Editing a minibinder against a brown trout CARD protein

The starting design is a helical minibinder of 91 residues, and the model cannot place it on the target with any certainty.

Starting sequence: SFAANIAANAILLKHSKRFLKEVKKEGDDDDLSKKAKKTLKKMMKLIDKALDNADDKKKFKKYIKKAVPLMEIGEKLSHKYLKRKMAEDDD

The target is a CARD domain-containing protein from Salmo trutta, possibly just one domain of it.

Target sequence: LQQQNHVQEQSALEYITNGRRRLIGRLQNLPLIVENLFQRKVLHEEEVSKIQAEVDRFDQTRKILDWVSAKGEAACYELLMILDITRKRTLDDADLQQWITFYPDILLSFRLALICWHCAF

This is the structural model for those sequences.
Amino acid sequence: LQQQNHVQEQSALEYITNGRRRLIGRLQNLPLIVENLFQRKVLHEEEVSKIQAEVDRFDQTRKILDWVSAKGEAACYELLMILDITRKRTLDDADLQQWITFYPDILLSFRLALICWHCAF
Amino acid sequence: SFAANIAANAILLKHSKRFLKEVKKEGDDDDLSKKAKKTLKKMMKLIDKALDNADDKKKFKKYIKKAVPLMEIGEKLSHKYLKRKMAEDDD
Repeated sequence: LQQQNHVQEQSALEYITNGRRRLIGRLQNLPLIVENLFQRKVLHEEEVSKIQAEVDRFDQTRKILDWVSAKGEAACYELLMILDITRKRTLDDADLQQWITFYPDILLSFRLALICWHCAF
Repeated sequence: SFAANIAANAILLKHSKRFLKEVKKEGDDDDLSKKAKKTLKKMMKLIDKALDNADDKKKFKKYIKKAVPLMEIGEKLSHKYLKRKMAEDDD
């Protein structure tokens, strides 16, 4: 895979990308994750239908991660929040639960502060 | 906006405190960990001073301007630290 970055170095996007191997095949309750993404307007109805049409859980997870990543930093942050909130039902691995809860808060907050600084007061 | 700058820096301060607690809990004392802690502590002092002067846009900007290079360095060091911790988990 080429390391091309259409989105500038972004904390949530990079975290999802680096954690892809941990997520594929290790997420449970994909319907709950997809429903939450729909409710938060990260995915629309057509995208939900296409994910649900995948038979293989690995492919469903890949499609979720690919579409969320393609939608950008805000969408990736929403996914991490959903996984954190639902972690007892979607993450049955203690290491995965720890990984989800720690990373995005600090790195996103740096980006937010720097963006606000460069915008007009 | 000015209000957005105040909120964003307050959030950064909050999460930086959490990050430092987690680094202390892990007990890491190598060069990367020391540099990340030092940079974030210095940055946090400046952000504290900026927030103490939230009523004065010029003073707020003065302190944040000094903090910005530390935000950039702190982001990179925090990112590198977290990537390393995740790589250790792969073993």

Nothing here has been tested at the bench, so all structures and effects on binding are computed. Each design edits the best binder so far, called the template, and is compared with it.

R18N/E22R changes two charged residues in the binder's first helix, neither with known partners while the template is unplaced. The design ranks lower and is dropped. Its position is still uncertain, so no contact can explain the result.

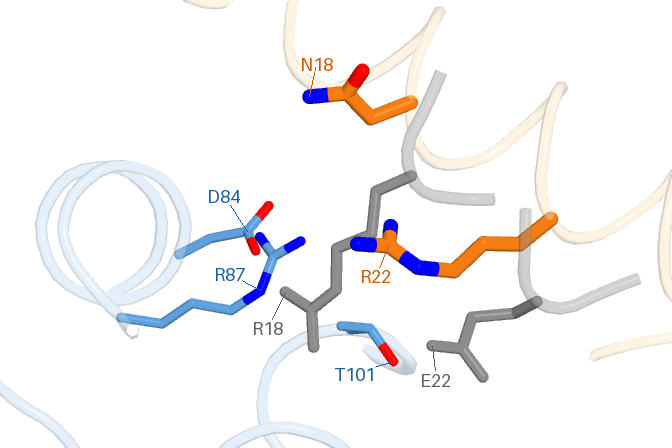
R18N/E22R near target Asp84, Arg87 and Thr101, with old side chains gray, new ones orange and target residues blue. Each close-up shows one of several predicted models, with close polar atoms joined by dashes; the text counts only contacts that most of the models share.

F2T/R18L removes an aromatic ring and a positive charge from the same helix, again with no contacts to go on. Predicted binding is essentially unchanged, and the template stays. This design also fails to settle on the target.

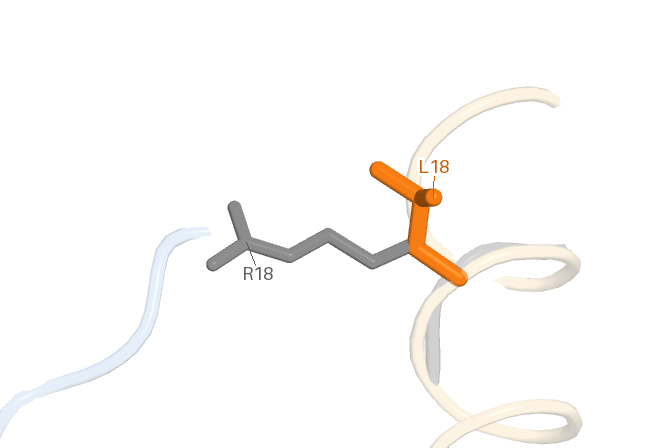
R18L, with no target residue close enough to draw.

A36L enlarges an alanine in the second helix of the still unplaced binder. The edit is predicted to strengthen binding and is carried forward. The binder now takes a defined position, although Leu36 makes no consistent contact with the target. The benefit is probably indirect, perhaps from leucine improving the packing between the binder's own helices.

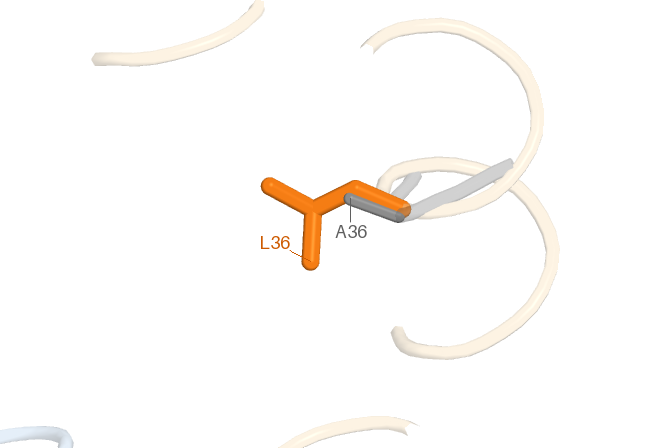
A36L, with no target residue within drawing range.

K83E reverses the charge of a third-helix lysine that grazes target Glu9. The design ranks about level with the template and is not kept. Glu83 lands near the like charge of target Glu14, the binder shifts, and its His79 leaves target Glu9. The shift may absorb the expected repulsion.

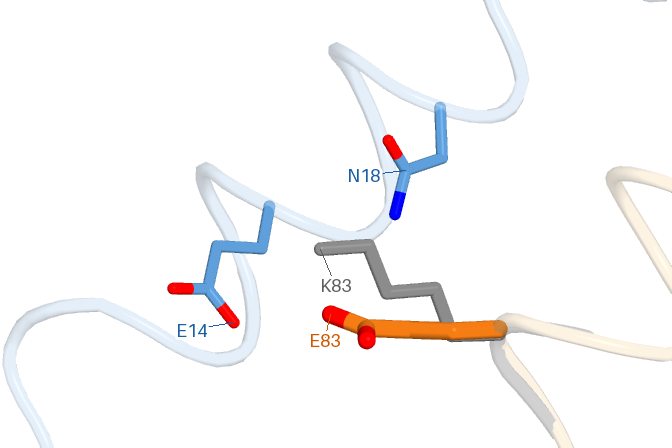
K83E beside target Glu14 and Asn18.

L12I/I64V alters two hydrophobic contacts: binder Leu12 rests on target Ser109, Phe110 and Ala113, and binder Ile64 on target Trp117. The pair is computed to be unfavorable, and the binder loses its defined position. Isoleucine branches closer to the backbone than leucine, and valine is shorter than isoleucine, so either could spoil a close fit.

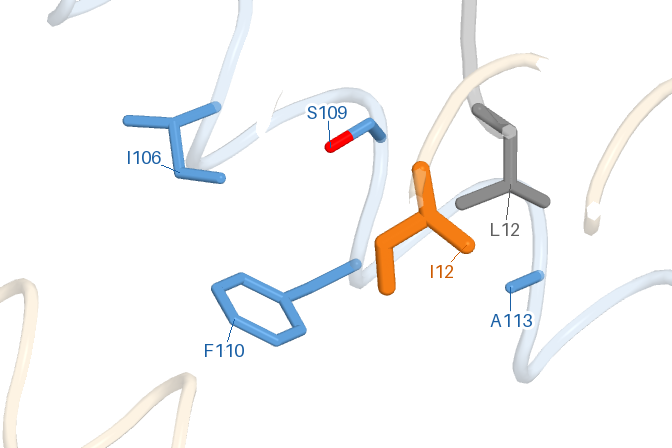
L12I with target Ile106, Ser109, Phe110 and Ala113.

R18H replaces the binder arginine that forms a salt bridge with target Asp105. The model sees no real change in binding, and the template stands. His18 has no lasting partner on the target, which suggests that the bridge contributes little in this template.

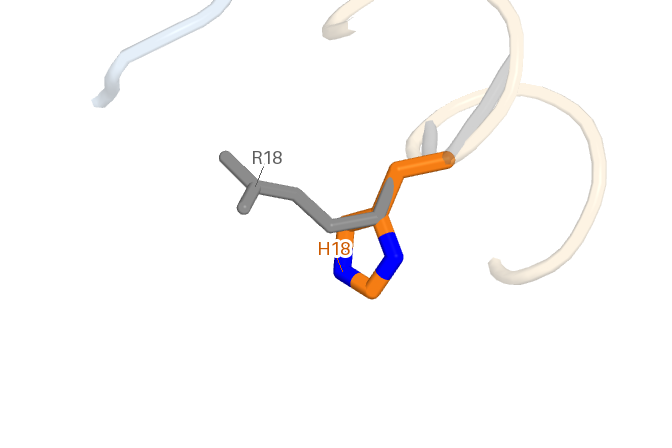
R18H, with no target residue near enough to show.

G74A/E75K edits neighbors in the third helix. Binder Gly74 only brushes target Phe110, while Glu75 lies against target Phe110 and Arg111 and forms a salt bridge with the latter. This design is expected to be a much stronger binder and becomes the template. Ala74 and Lys75 both pack against Phe110, and the bridge is gone. The binder shifts: its Arg18 and Phe19 reach target Phe102 and its Glu22 hydrogen-bonds to target Gln98. Meanwhile binder Leu12 leaves target Ala113, and binder His15 gives up target Ser109 and a hydrogen bond to the backbone of target Asp105. Alanine adds a methyl group and favors a helix more than glycine does, which may help, but the two edits share the credit.

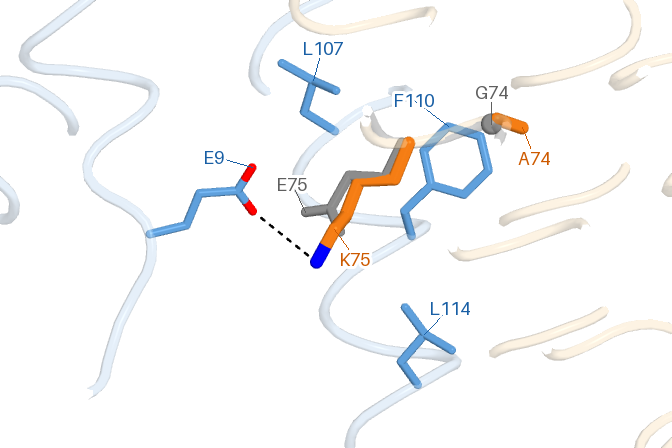
G74A/E75K with target Glu9, Leu107, Phe110 and Leu114.

A74H/K85F puts rings at two binder positions. Ala74 touches target Phe110, while Lys85 lies on target Trp99 and makes a backbone hydrogen bond with target Arg22. By the model, the design is far less likely to bind. It has no reliable placement. Histidine may crowd Phe110, or phenylalanine may fit poorly where the flexible lysine lay.

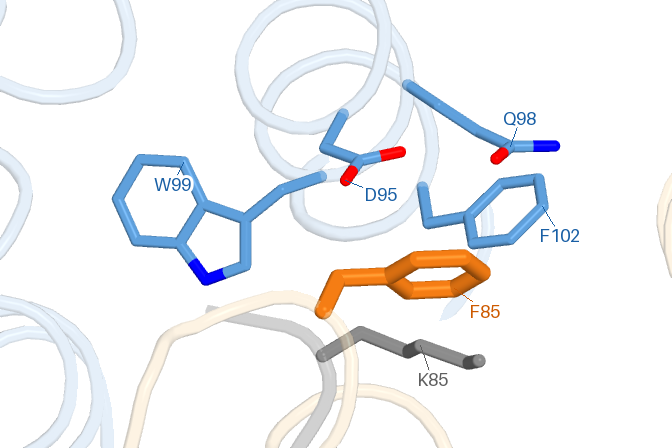
K85F with target Asp95, Gln98, Trp99 and Phe102.

H15Y enlarges a first-helix residue that rests against target Asp105. Binding is predicted to weaken sharply. Tyr15 keeps that contact and adds target Ile106, and binder Leu12 regains target Ala113, but binder Asp89 loses its salt bridge with target Arg21. The larger ring may nudge the binder at the expense of the far end of the interface; added contact is not necessarily a better fit.

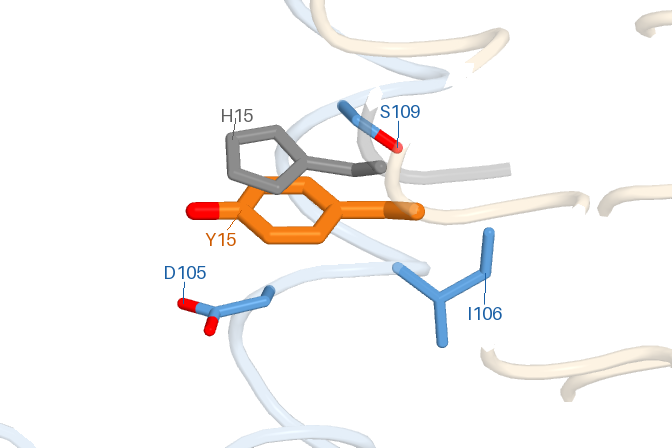
H15Y with target Asp105, Ile106 and Ser109.

K75Q removes the charge from the binder lysine lying on target Phe110. The design ranks far lower. Gln75 still touches Phe110, but binder Arg18 and Phe19 come off target Phe102, and binder Glu26 off target Trp99. The Phe102 contacts were also missing when this position held glutamate, so lysine's charge or long aliphatic stem may help set the binder's orientation.

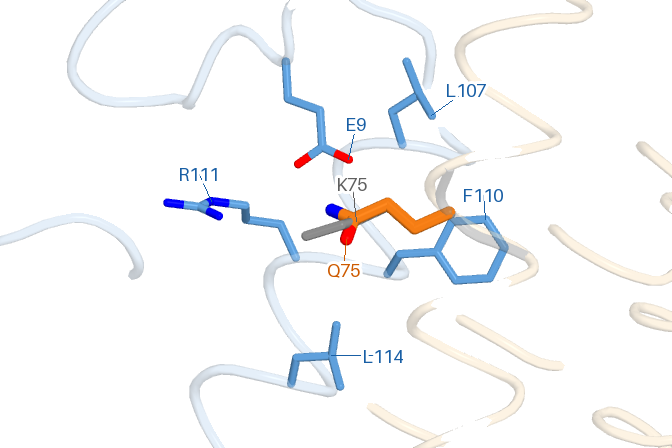
K75Q with target Glu9, Leu107, Phe110, Arg111 and Leu114.

A74Y swaps the binder's methyl group against target Phe110 for a large aromatic side chain. The result is expected to be a weaker binder. Tyr74 still meets Phe110, but binder Met43 no longer does. Binder His79 also leaves target Leu107, and binder Asn5 loses its hydrogen bond to the backbone of target Trp117. The ring probably props the two surfaces apart.

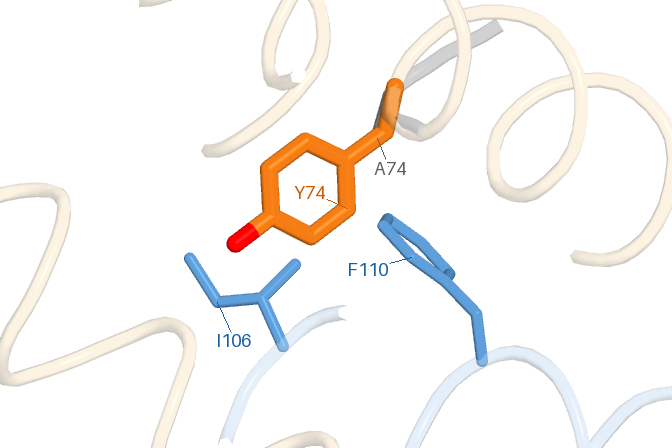
A74Y with target Ile106 and Phe110.

I11Q/D89Q changes binder Ile11, which skims target Ser109, and the loop residue Asp89, which pairs with target Arg21. The model rates the edits as unfavorable. Gln11 remains marginal, Gln89 finds no stable partner, and binder Ala8 loses target Leu112. The missing salt bridge is a plausible cause, though the edit at position 11 could also contribute.

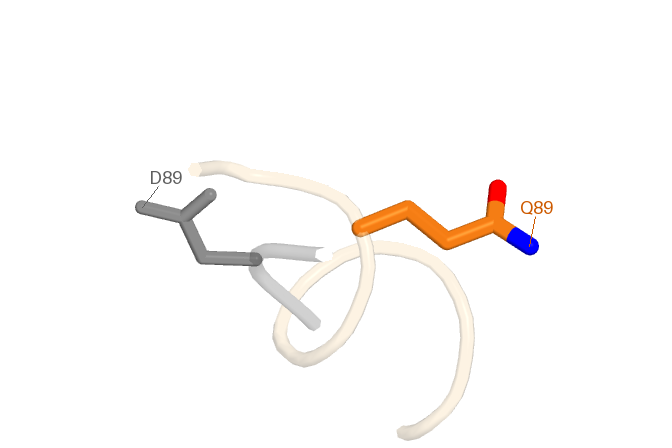
D89Q, with no target residue close enough to appear.

L12Y replaces the binder leucine seated on target Ser109 and Phe110. It is predicted to weaken binding greatly, and the model can no longer place the binder with confidence. Tyrosine is probably too bulky here. Together with the earlier design containing isoleucine, this suggests a site sensitive to side-chain shape.

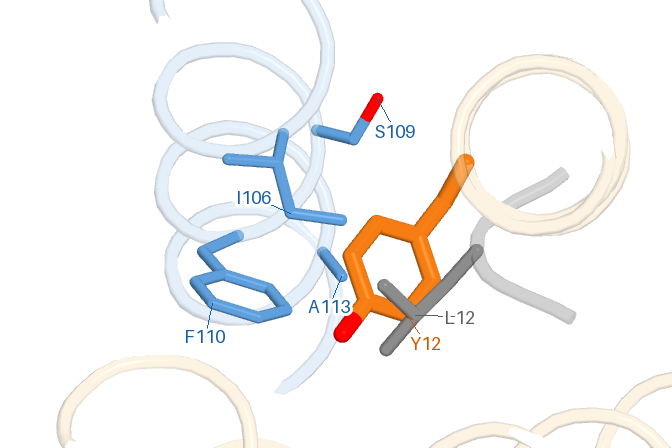
L12Y with target Ile106, Ser109, Phe110 and Ala113.

E88Q neutralizes a binder loop residue that has a backbone hydrogen bond with target Arg22. The design is much less likely to bind, by the model, and has no settled position. That contact does not explain the loss, since glutamine has the same backbone. Longer-range attraction between the acidic tail and target Arg21 and Arg22 may matter.

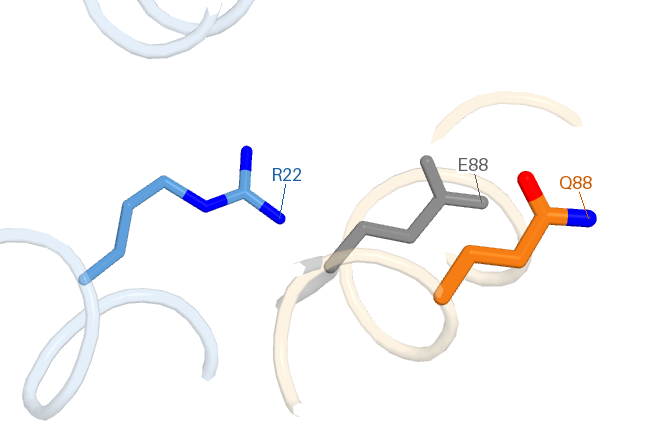
E88Q beside target Arg22.

R18Q/V23I changes binder Arg18, which lies on target Phe102 and bridges to target Asp105, and Val23, which has no regular target contact. The design ranks lower. Gln18 only grazes Phe102, and Ile23 stays out of contact. Binder His15 gains a hydrogen bond to target Ser109, while binder Asp89 loses target Arg21. Arginine seemed dispensable earlier and may matter more now that it also covers Phe102, but V23I could be responsible instead.

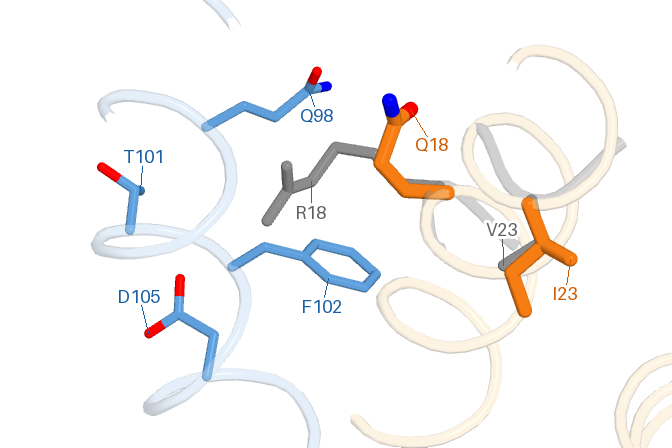
R18Q/V23I with target Gln98, Thr101, Phe102 and Asp105.

M43L/A74K edits two binder residues that both press on target Phe110, from the second and third helices. The combination is computed to be strongly unfavorable, and the binder's placement becomes uncertain. Lysine would bring bulk and charge into a tight hydrophobic spot, consistent with the lower ranks of the designs with histidine or tyrosine there. Exchanging flexible methionine for branched leucine may also cost something.

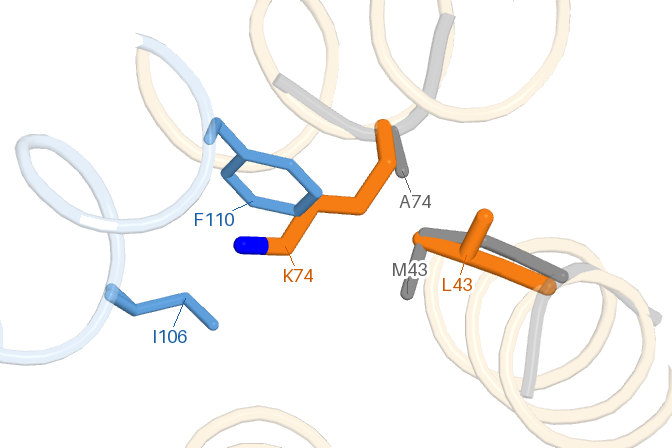
M43L/A74K laid onto the template's pose, with target Ile106 and Phe110.

H79F replaces a third-helix histidine that sits against target Ser11, Glu14 and Leu107. The edit is predicted to strengthen binding greatly and is kept. Phe79 has the same neighbors, while binder Ser1 gains a backbone-to-backbone hydrogen bond with target Ala120 and binder Lys83 packs against target Asn18. A nonpolar ring probably suits Leu107 better and avoids burying histidine's polar nitrogens.

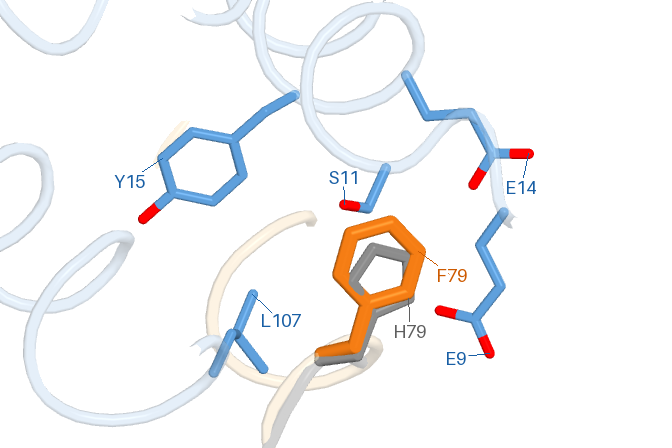
H79F with target Glu9, Ser11, Glu14, Tyr15 and Leu107.

The best design overall carries A36L/G74A/E75K/H79F. It ranks far above the starting design, and its interface is modelled with confidence.

Final sequence: SFAANIAANAILLKHSKRFLKEVKKEGDDDDLSKKLKKTLKKMMKLIDKALDNADDKKKFKKYIKKAVPLMEIAKKLSFKYLKRKMAEDDD

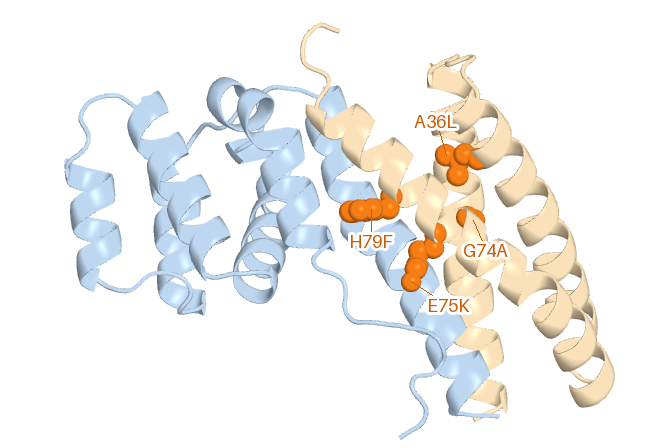
The final complex, with the target pale blue, the binder pale orange and the side chains that differ from the start as orange spheres.

The predictions favor a binder that lays its first and third helices along the target's hydrophobic stretch from Trp99 to Phe121. At the center, target Phe110 is surrounded by binder Leu12, Met43, Ala74 and Lys75. The model prefers leucine at 12, a small side chain at 74, and lysine over glutamine at 75. Nearby, it prefers phenylalanine to histidine at 79, against target Leu107, and histidine to tyrosine at 15, against target Asp105. Leucine at 36 appears to help from outside the interface.

At one end, binder Phe2, Phe60, Ile64 and Val68 provide nonpolar cover for target Trp117 and Phe121. At the other, binder Phe19, Tyr81, Leu82 and Met86 cover the patch around target Tyr15, Trp99 and Phe102. Most of these positions were never varied, so their roles rest on the modelled structure. Salt bridges join binder Arg18, Lys83 and Asp89 to target Asp105, Glu14 and Arg21, respectively, though the evidence that each is needed is mixed or incomplete.

The predictions argue against bulky side chains at binder positions 12, 15 and 74, against removing the positive charge at 75, and against neutralizing the acidic tail, most clearly at Glu88.